# An antibody Fv against the UPF0434 protein HMPREF9336_01480

The site on HMPREF9336_01480, a UPF0434 protein from Actinomycetota, posed a problem of mixed chemistry. A loop carrying glutamine, aspartate and histidine lay among prolines, leucines and arginines, so a binder had to cover nonpolar surface while accommodating polar groups that would otherwise face water.

Target sequence: MAIDAKLLEILACPQDHGPLLYVADELLYNPRLRVAYPVENGLPVLLADHARAVDEAEHEKILATAQQ

Starting Fv: VH: EVQLVQSGAEVKKPGSSVKVSCKASGGTFNNYTSSWVRQAPGQGLEWMGGITPRFGRTNYAQKFQGRVTITADESTSTAYMELSSLRSEDTAVYYCARINSLDPATYIWGQGTLVTVSS VL: NFMLTQPHSVSESPGKTVTISCTRSSGKIRRQGVYWYQQRPGSAPTTVIYRNDERASGVPDRFSGSIDSSSNSASLTISGLKTEDEADYYCQSEDLYYPGMVFGGGTKLTVL

Computed backbone of the complex, before any changes:
């Protein structure tokens, strides 16, 4: 289930207020801090407790996907 | 209530280093980026770098890469910024800023620390 | 990464209206991505506008913010100018990939 396009326009990372990449309808990603937030049933979970760190390999894969 | 209290003013010689502290009271320390911003006399605001303790992420502005080190001590809720190889151009007020945990759409700023670099 | 350009200074009489512009050099200006800070002499900056057009707590409603997509700019508008509004004003945003707060060069507002 995808996030609504109008909601996507206003989403910001709770850690730094910066913009997020929306990846595969599953993740909202902060490439600056390398932190990913889940998307559950089209709803962003923008909470530090639900975030995970992203290593270099996954980071590069996410960026490659977003470029396509 | 979240407050950021910085260490006092410093006078330094060229070539030395300075370490400024920023203690947060109230709110959650680890979950938010602590940023360092400086302002030379009569000049604008310039971001230097930041740390997000929960995720171990430290980022530096390219201009300061190699001269600035930003750290945090979770047990004291204190962030630190150390600037090395000081020059007269580094004379500035140094601010810490972080997301206000009581109003997360906004930033809270420390009072500023004047660092004067002179011979 | 990008730059934010502001006029160096603006001035206007008490009771009048002033608008301070903030133009983004590359990439589209984000809806709700622009912040405005007020800095009085000798003081730390304080937030007056967040997310382009939302007033921070305690900020009078004569302060307002807006976005103009066609000029790729944000604006801070202060109506009913008071002498206490005399300060430096900075816009700020953040890049998608490059970390850090990107500040405009600042605008000195003089109330004459």
């Amino acid at each position: 289930m995808a996030i609504d396009a109008k909601l996507l326009e206003i989403l910001a990372c709770p850690q730094d207020h910066g913009p997020l990449l929306y990846v595969a309808d599953e993740l909202l990603y902060n490439p600056r801090l390398r932190v990913a937030y889940p998307v559950e049933n089209g709803l962003p979970v923008l909470l530090a407790d639900h975030a995970r760190a992203v290593d270099e390999a996954e980071h590069e894969k996410i960026l490659a996907t977003a470029q396509q | 209530e979240v407050q950021l209290v910085q260490s006092g003013a410093e006078v330094k010689k060229p070539g030395s280093s300075v370490k400024v502290s920023c203690k947060a009271s109230g709110g959650t320390f680890n979950n938010y980026t602590s940023s360092w911003v400086r302002q030379a006399p009569g000049q604008g605001l310039e971001w230097m770098g930041g740390i997000t303790p929960r995720f171990g992420r430290t980022n530096y502005a390219q201009k300061f890469q190699g001269r600035v080190t930003i750290t945090a001590d979770e047990s004291t809720s204190t962030a630190y910024m150390e600037l090395s190889s000081l020059r007269s151009e580094d004379t500035a007020v140094y601010y810490c800023a972080r997301i206000n945990s009581l109003d997360p759409a906004t930033y809270i700023w420390g009072q500023g620390t004047l660092v004067t670099v002179s011979s | 990464n990008f730059m934010l350009t502001q006029p160096h200074s603006v001035s206007e009489s008490p009771g009048k209206t002033v608008t301070i512009s903030c133009t983004r050099s590359s990439g589209k200006i984000r809806r709700q991505g622009v912040y405005w800070y007020q800095q009085r002499p000798g003081s730390a900056p304080t937030t007056v506008i967040y997310r382009n057009d939302e007033r921070a707590s305690g900020v009078p409603d004569r302060f307002s913010g807006s976005i103009d997509s066609s000029s790729n700019s944000a604006s801070l508008t202060i109506s009913g100018l008071k002498t206490e509004d005399e300060a430096d004003y900075y816009c700020q945003s953040e890049d998608l990939y490059y970390p850090g707060m990107v500040f405009g060069g600042g605008t000195k507002l003089t109330v004459l």

All structures and changes in binding came from computation, and none was measured. Binder residues carry H: for the heavy chain or L: for the light chain, target residues have no prefix, and numbering is sequential along each chain. Each variant was made from the parent sequence, meaning the best design up to that point.

## The Gln15 to Pro19 loop and its flanks

The first variant combined H:Arg57 to Thr, H:Ile99 to Leu, L:Gln32 to His and L:Tyr97 to Phe. Predicted binding was diminished. In the parent sequence, H:Arg57 hydrogen-bonded to the Leu33 backbone, H:Ile99 lay against Gln15, Asp16 and His17, L:Gln32 touched Ile10, and L:Tyr97 covered Leu21, Pro31 and Leu63. The variant could not be placed reliably on the target, so the cause remained open.

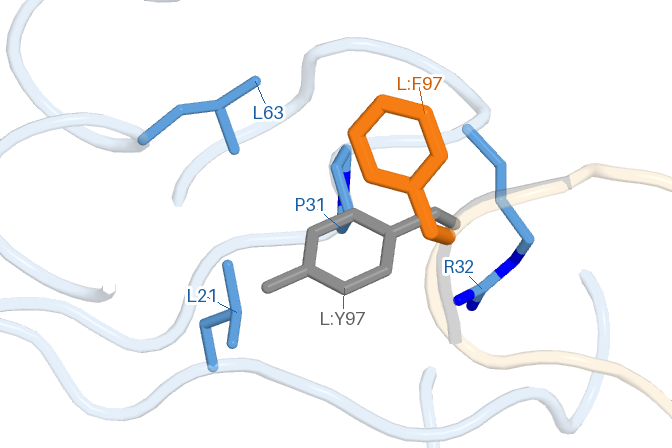
L:Tyr97 to Phe is overlaid on the earlier design's pose, with the old side chain gray, the new one orange, and target Leu21, Pro31, Arg32 and Leu63 blue. Throughout, dashed lines are the polar contacts of just the one model drawn; the text counts only contacts that most of the models share.

Together, H:Tyr32 to Gly, H:Phe55 to Leu, H:Asn59 to Tyr and H:Ile99 to Thr were predicted to impair binding. H:Tyr32 had only grazed the target, but H:Phe55 had rested on Gln15, Val35 and Ala51, and H:Asn59 had bonded to the Arg32 backbone. No dependable structure emerged, although smaller side chains at H:55 and H:99 may have left Gln15 less well covered.

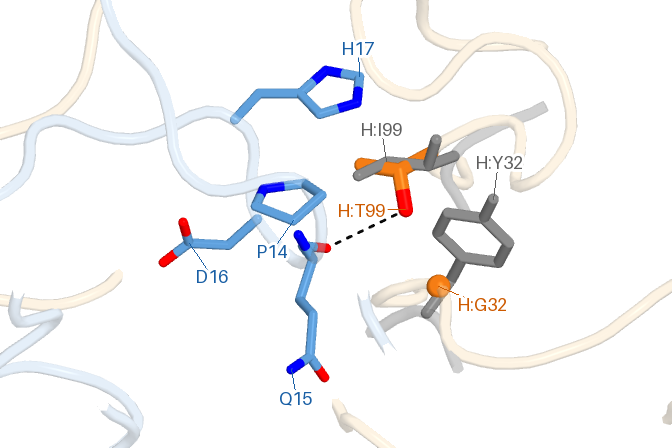
H:Ile99 to Thr and H:Tyr32 to Gly are shown with target Pro14, Gln15, Asp16 and His17.

When H:Ile99 to Leu and L:Arg30 to Gln were introduced, the modelled complex was weaker. L:Arg30, in CDR-L1, had hydrogen-bonded to the His17 backbone and leaned on Pro19. Glutamine has less reach than arginine, and leucine branches differently from isoleucine. Either could have disturbed the fit to the loop, but the variant's position was uncertain.

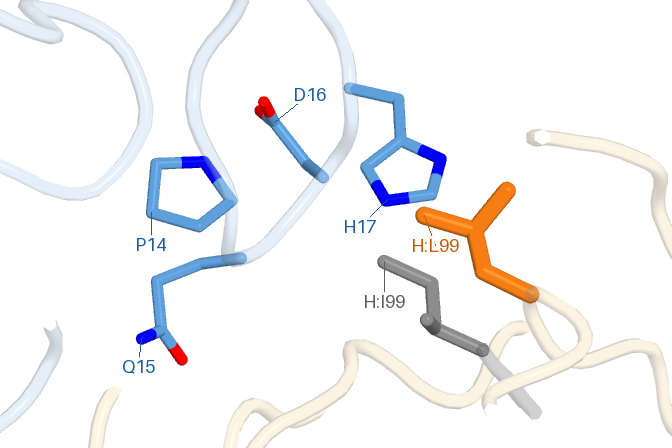
H:Ile99 to Leu is shown beside target Pro14, Gln15, Asp16 and His17.

Once H:Asn31 to Gln and L:Tyr98 to Trp were introduced, the predicted interaction persisted essentially unaltered. The longer amide at H:31 still met Ala48, and tryptophan at L:98 only brushed Arg32, as tyrosine had. Neither mutation was carried forward.

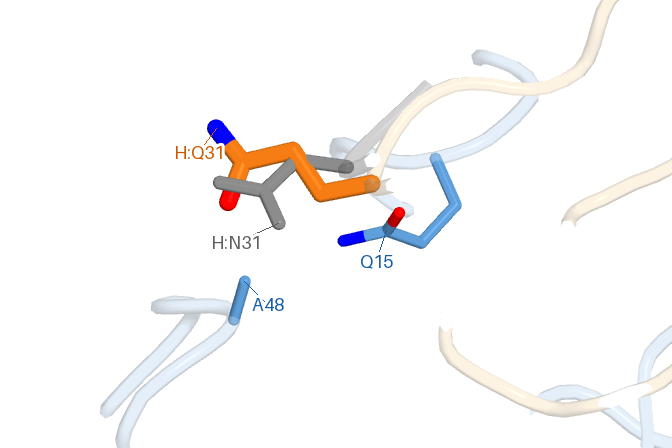
H:Asn31 to Gln is shown with target Gln15 and Ala48.

Binding was next assessed for H:Arg54 to Lys with H:Arg57 to Tyr, and this variant was predicted to bind less strongly than the parent sequence. Both CDR-H2 arginines had hydrogen-bonded to the target backbone, H:Arg54 at Ala48 and H:Arg57 at Leu33, and H:Arg54 had also formed a salt bridge with Asp49. Without a trustworthy pose, it was unclear which of these survived.

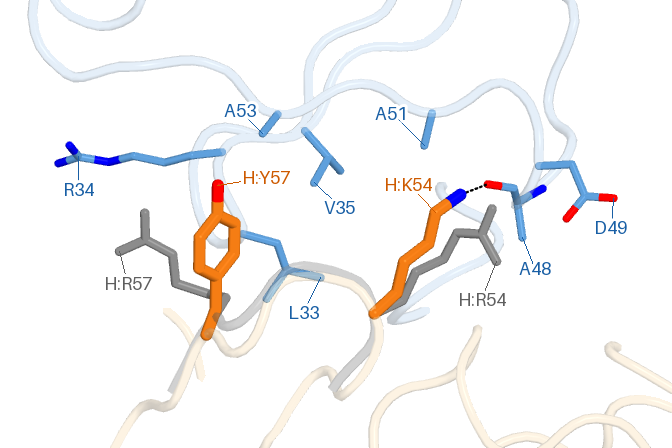
H:Arg57 to Tyr and H:Arg54 to Lys appear with target residues including Leu33, Arg34, Ala48 and Asp49.

Taken as a whole, the variant with H:Phe55 to Lys, H:Ile99 to Leu, L:Arg30 to Trp and L:Arg31 to Leu was expected to bind far less tightly. Its placement was unresolved. Plausible costs were a charge where phenylalanine had covered nonpolar Val35 and Ala51, and removal of the salt bridge from L:Arg31 to Glu9. The starting design remained the parent sequence.

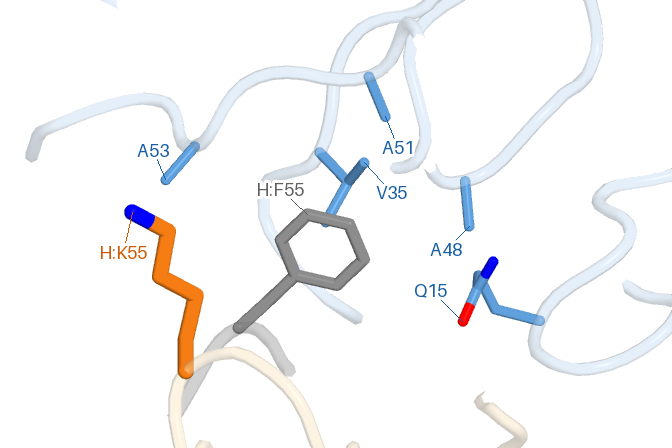
H:Phe55 to Lys is overlaid on the earlier design's pose, near target Gln15, Val35, Ala48, Ala51 and Ala53.

## Around Asp16, His17 and the CDR-H2 edge

Here H:Ile99 to Trp and L:Glu94 to Ile were examined. Predicted binding was enhanced, and the pair entered the parent sequence. The indole lay against His17 and hydrogen-bonded to it, while L:Tyr35 lost its hold on that residue. L:Glu94 had formed a salt bridge with Arg32 but sat close to the negative Asp16. Isoleucine kept the packing on Gly18 and Arg32 and added Pro19. Relief of repulsion, the new ring, or both may have outweighed the lost salt bridge.

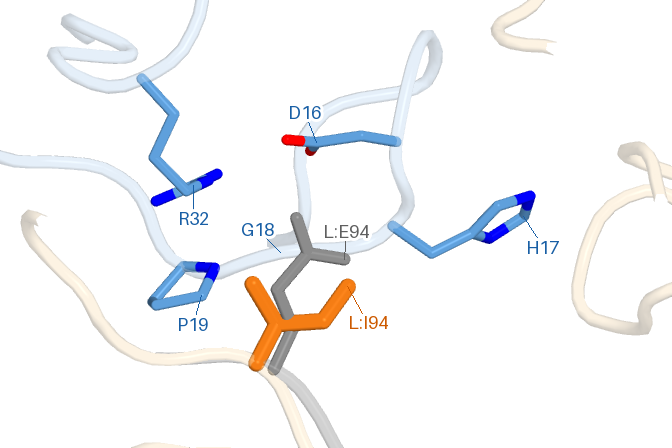
L:Glu94 to Ile is shown with target Asp16, His17, Gly18, Pro19 and Arg32.

The combination of H:Tyr32 to Ala, H:Arg54 to Lys, H:Tyr107 to Leu and L:Tyr98 to Phe was predicted to improve binding, and all four were kept. H:Ala32 settled against Gln15, and H:Trp99 gained contact with Asp16. H:Lys54 retained the Asp49 salt bridge without the bond to the Ala48 backbone. H:Leu107 gave up the tyrosine's contacts with Asp16 and His17, and L:Phe98 stayed marginal. Smaller side chains may have let the loop seat more closely, though no single mutation could be credited.

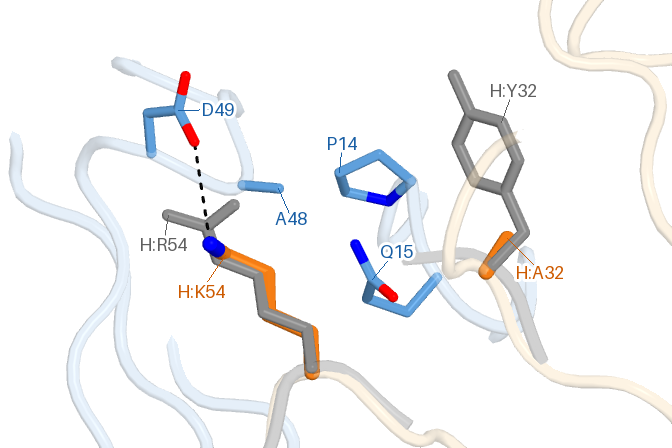
H:Arg54 to Lys and H:Tyr32 to Ala are shown with target Pro14, Gln15, Ala48 and Asp49.

When H:Phe55 to Leu and L:Leu96 to Ile were introduced, the computed complex was weaker. H:Leu55 reached Leu33 but no longer Ala51, and nearby H:Thr52 and H:Lys54 lost their packing on Gln15 and Ala48, respectively. L:Ile96 kept its backbone hydrogen bond to Arg32 but lost Leu20. Both replacements were hydrophobic, which suggested that shape mattered at one or both positions.

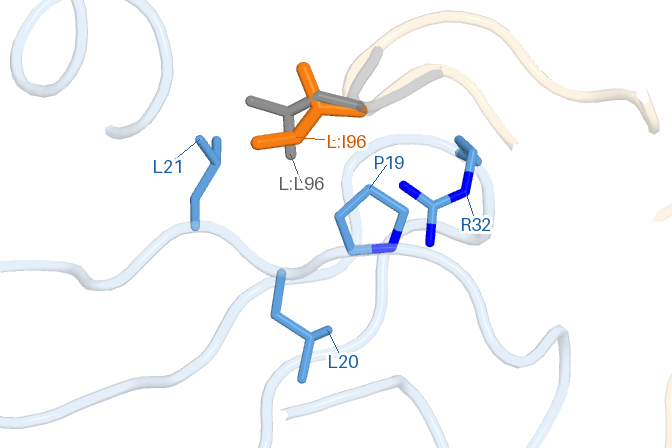
L:Leu96 to Ile is shown against target Pro19, Leu20, Leu21 and Arg32.

## CDR-L3 between Asp16 and Arg32

Once H:Asp103 to Ile and L:Ile94 to Tyr were introduced, the predicted interaction strengthened, and both were carried forward. L:Tyr94 still covered Gly18 and Pro19 and now hydrogen-bonded to the Asp16 backbone, a natural role for a ring tipped with a hydroxyl. L:Arg31 and L:Tyr35 gained bonds to the backbone of Leu20 and His17, respectively, and H:Ala105 met His17, although L:Tyr97 left Leu21. H:103 made no lasting contact before or after, so the tyrosine was the likelier contributor, but it was not tested alone.

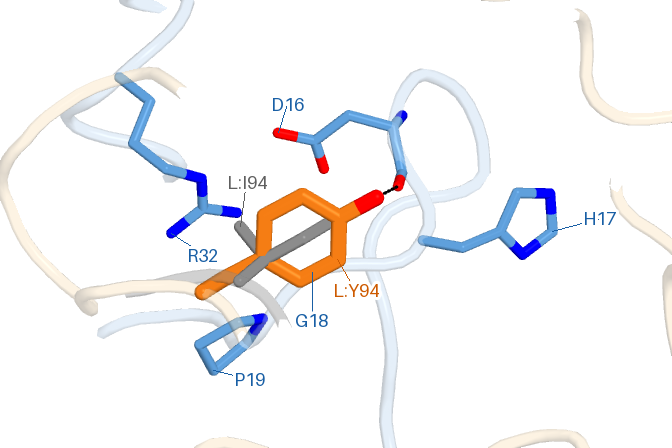
L:Ile94 to Tyr is shown with target Asp16, His17, Gly18, Pro19 and Arg32.

Assessed for binding, the variant with H:Ala105 to Thr and L:Pro99 to Tyr was predicted to hold the target far less strongly than the parent sequence. Threonine lost the alanine's contact with His17. Tyrosine spread over Asp16, Arg32 and Leu33, where proline had merely skimmed Arg32. That added contact did not explain the result, and the proline may have been holding CDR-L3 in shape.

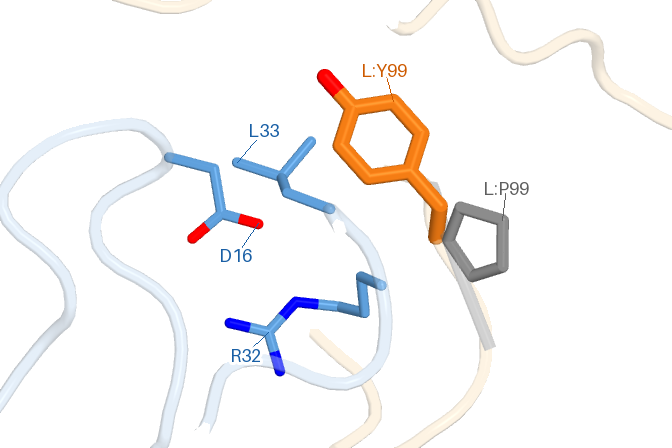
L:Pro99 to Tyr is shown beside target Asp16, Arg32 and Leu33.

Taken together, L:Tyr94 to Val and L:Tyr97 to Phe gave a variant expected to bind less tightly. Valine reached only Pro19, losing Gly18 and the bond to the Asp16 backbone. L:Phe97 covered Pro31 and Leu63 just as tyrosine had, so the contacts pointed to L:94 as the more probable source of the loss.

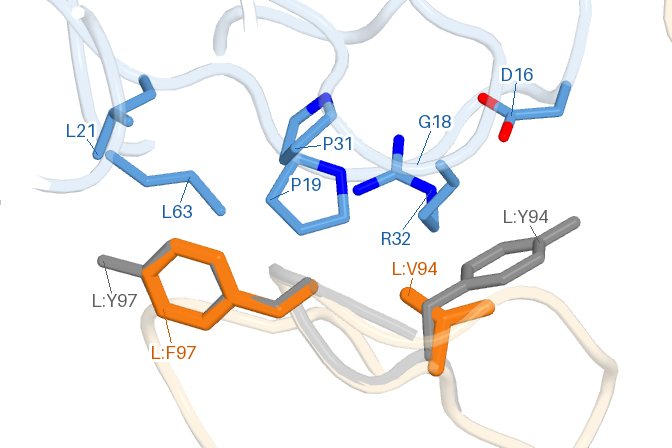
L:Tyr97 to Phe and L:Tyr94 to Val appear with target residues including Asp16, Gly18, Pro19, Pro31 and Leu63.

## The target backbone at Gln15, Asp16 and Leu33

The next variant paired H:Arg57 to Tyr with L:Tyr35 to His. Predicted binding was greatly diminished. H:Tyr57 stayed against Arg34 and removed a pairing of like charges, but lost the bond to the Leu33 backbone. L:His35 touched His17 without bonding to its backbone, and H:Thr33 lost its hydrogen bonds to Gln15. These losses apparently outweighed gains elsewhere, including a bond from H:Asn59 to the Arg32 backbone.

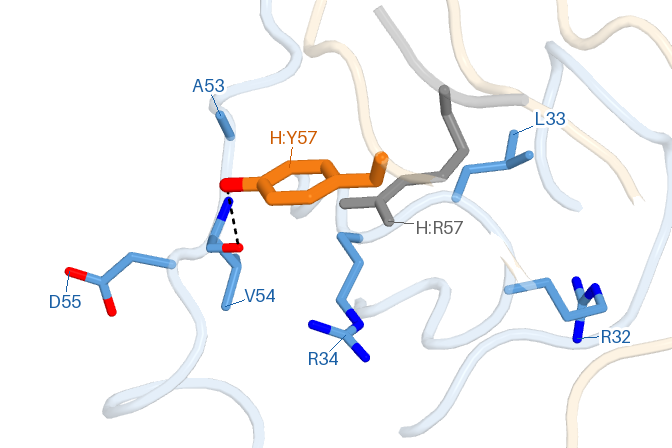
H:Arg57 to Tyr is shown with target residues including Arg32, Leu33 and Arg34.

As a set, H:Thr33 to Val, H:Lys54 to Tyr, H:Trp99 to Gln and L:Leu96 to Ile were predicted to impair binding severely. No reliable pose was available to show why. Chemically, valine lacked the threonine hydroxyl beside Gln15, tyrosine could not form a salt bridge with Asp49, and glutamine offered Asp16 and His17 much less surface than an indole.

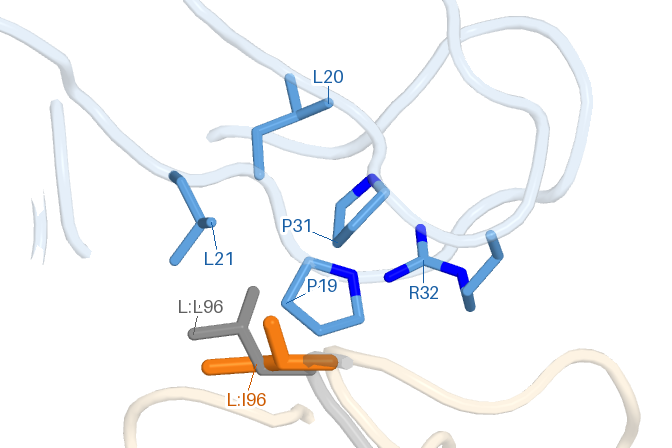
L:Leu96 to Ile is shown with target Pro19, Leu20, Leu21, Pro31 and Arg32.

When H:Thr52 to Phe, H:Trp99 to His, L:Tyr94 to Asn and L:Tyr97 to Asp were introduced, the modelled complex was far weaker. Its geometry was uncertain, leaving only inferences. Phenylalanine may have crowded Gln15, and the shorter residues at H:99 and L:94 may have missed the Asp16 backbone. Aspartate also put a charge where a ring had covered Pro31 and Leu63.

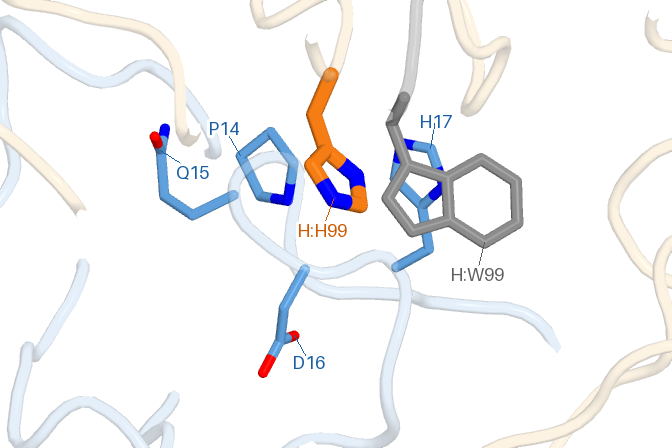
H:Trp99 to His is shown beside target Pro14, Gln15, Asp16 and His17.

## The His17 side chain and the Pro19 to Leu21 patch

Once H:Trp99 to Tyr and L:Tyr50 to Glu were introduced, the predicted interaction weakened. H:Tyr99 still met His17 but lost the tryptophan's packing on Asp16 and the bond to its backbone. L:Tyr50, a framework residue, had both lain against His17 and hydrogen-bonded to it, whereas glutamate made no persistent contact. H:Ala105 also lost touch with His17.

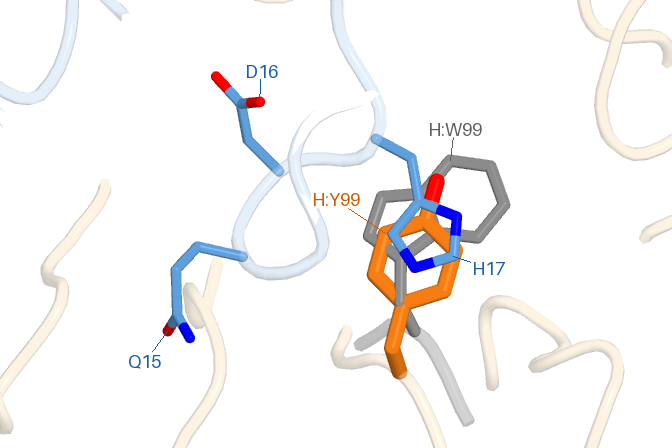
H:Trp99 to Tyr is shown with target Gln15, Asp16 and His17.

For H:Asn100 to Asp with L:Leu96 to Asp, computed binding was far weaker than that of the parent sequence. L:Asp96 kept the backbone bond to Arg32 but lost the packing on Pro19, Leu20 and Leu21, a nonpolar patch poorly suited to a carboxylate. H:100 lost its faint contact with His17, L:Tyr50 also released His17, and L:Arg31 lost its bond to Leu20. New CDR-L1 contacts with Ile10, Leu11 and Pro19 apparently did not compensate.

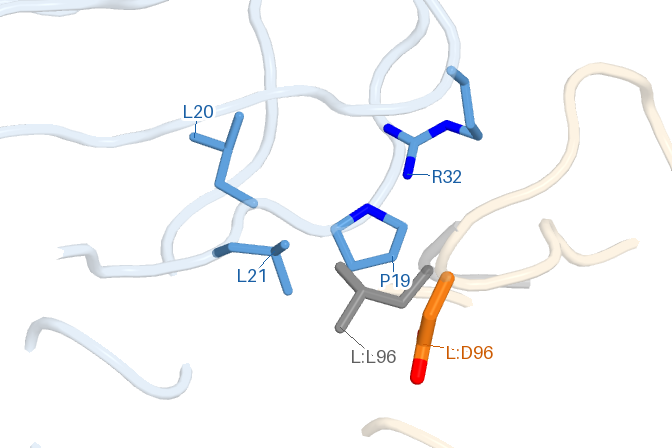
L:Leu96 to Asp is shown against target Pro19, Leu20, Leu21 and Arg32.

Considered as a whole, the variant with L:Arg30 to Lys, L:Arg31 to Asn, L:Tyr50 to Leu and L:Tyr94 to Leu was expected to bind less tightly. L:30 remained peripheral, while L:Asn31 lacked the arginine's bond to the Leu20 backbone. L:Leu50 lost His17, L:Leu94 retained only Pro19, and H:Trp99 no longer bonded to Asp16. Aliphatic side chains seemed poor substitutes for tyrosines that both packed and hydrogen-bonded.

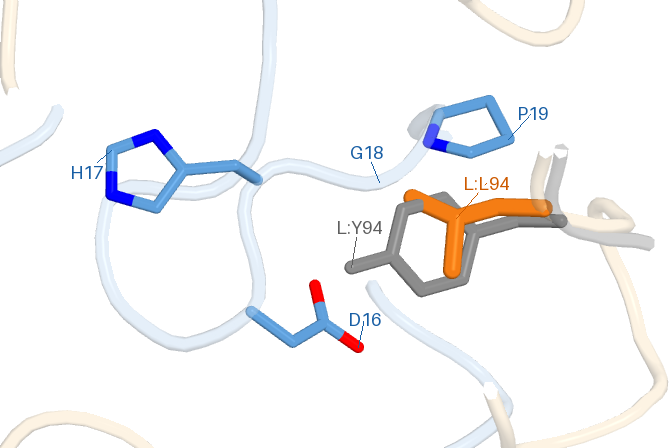
L:Tyr94 to Leu is shown with target Asp16, His17, Gly18 and Pro19.

## The whole interface

The best design carried H:Tyr32 to Ala, H:Arg54 to Lys, H:Ile99 to Trp, H:Asp103 to Ile, H:Tyr107 to Leu, L:Glu94 to Tyr and L:Tyr98 to Phe. It was predicted to bind far better than the starting Fv, and its interface was modelled with confidence.

Final Fv: VH: EVQLVQSGAEVKKPGSSVKVSCKASGGTFNNATSSWVRQAPGQGLEWMGGITPKFGRTNYAQKFQGRVTITADESTSTAYMELSSLRSEDTAVYYCARWNSLIPATLIWGQGTLVTVSS VL: NFMLTQPHSVSESPGKTVTISCTRSSGKIRRQGVYWYQQRPGSAPTTVIYRNDERASGVPDRFSGSIDSSSNSASLTISGLKTEDEADYYCQSYDLYFPGMVFGGGTKLTVL

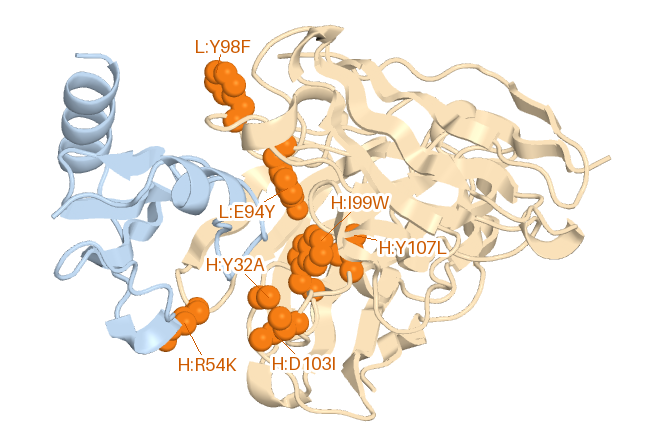
The whole final complex is shown with the target pale blue, the binder pale orange, and side chains that differ from the start as orange spheres.

The predictions favored enclosing the Gln15 to Pro19 loop with aromatic side chains that also form hydrogen bonds: H:Trp99 and L:Tyr94 at the Asp16 backbone, and L:Tyr35 and L:Tyr50 at His17. Small residues filled in around them, with H:Ala32, H:Thr33 and H:Thr52 at Gln15 and H:Ala105 at His17. The nonpolar flanks suited H:Phe55, L:Leu96 and a ring at L:97. Long basic side chains served at the edges, with H:Lys54 opposite Asp49, and H:Arg57 and L:Arg31 reaching the target backbone.

Because mutations always came in groups, these preferences were inferred. The predictions disfavored variants that put charges on the nonpolar patches, shrank H:Trp99 or L:Tyr94, replaced L:Pro99, or gave up the hydrogen bonds to the Gln15 and Leu33 backbone.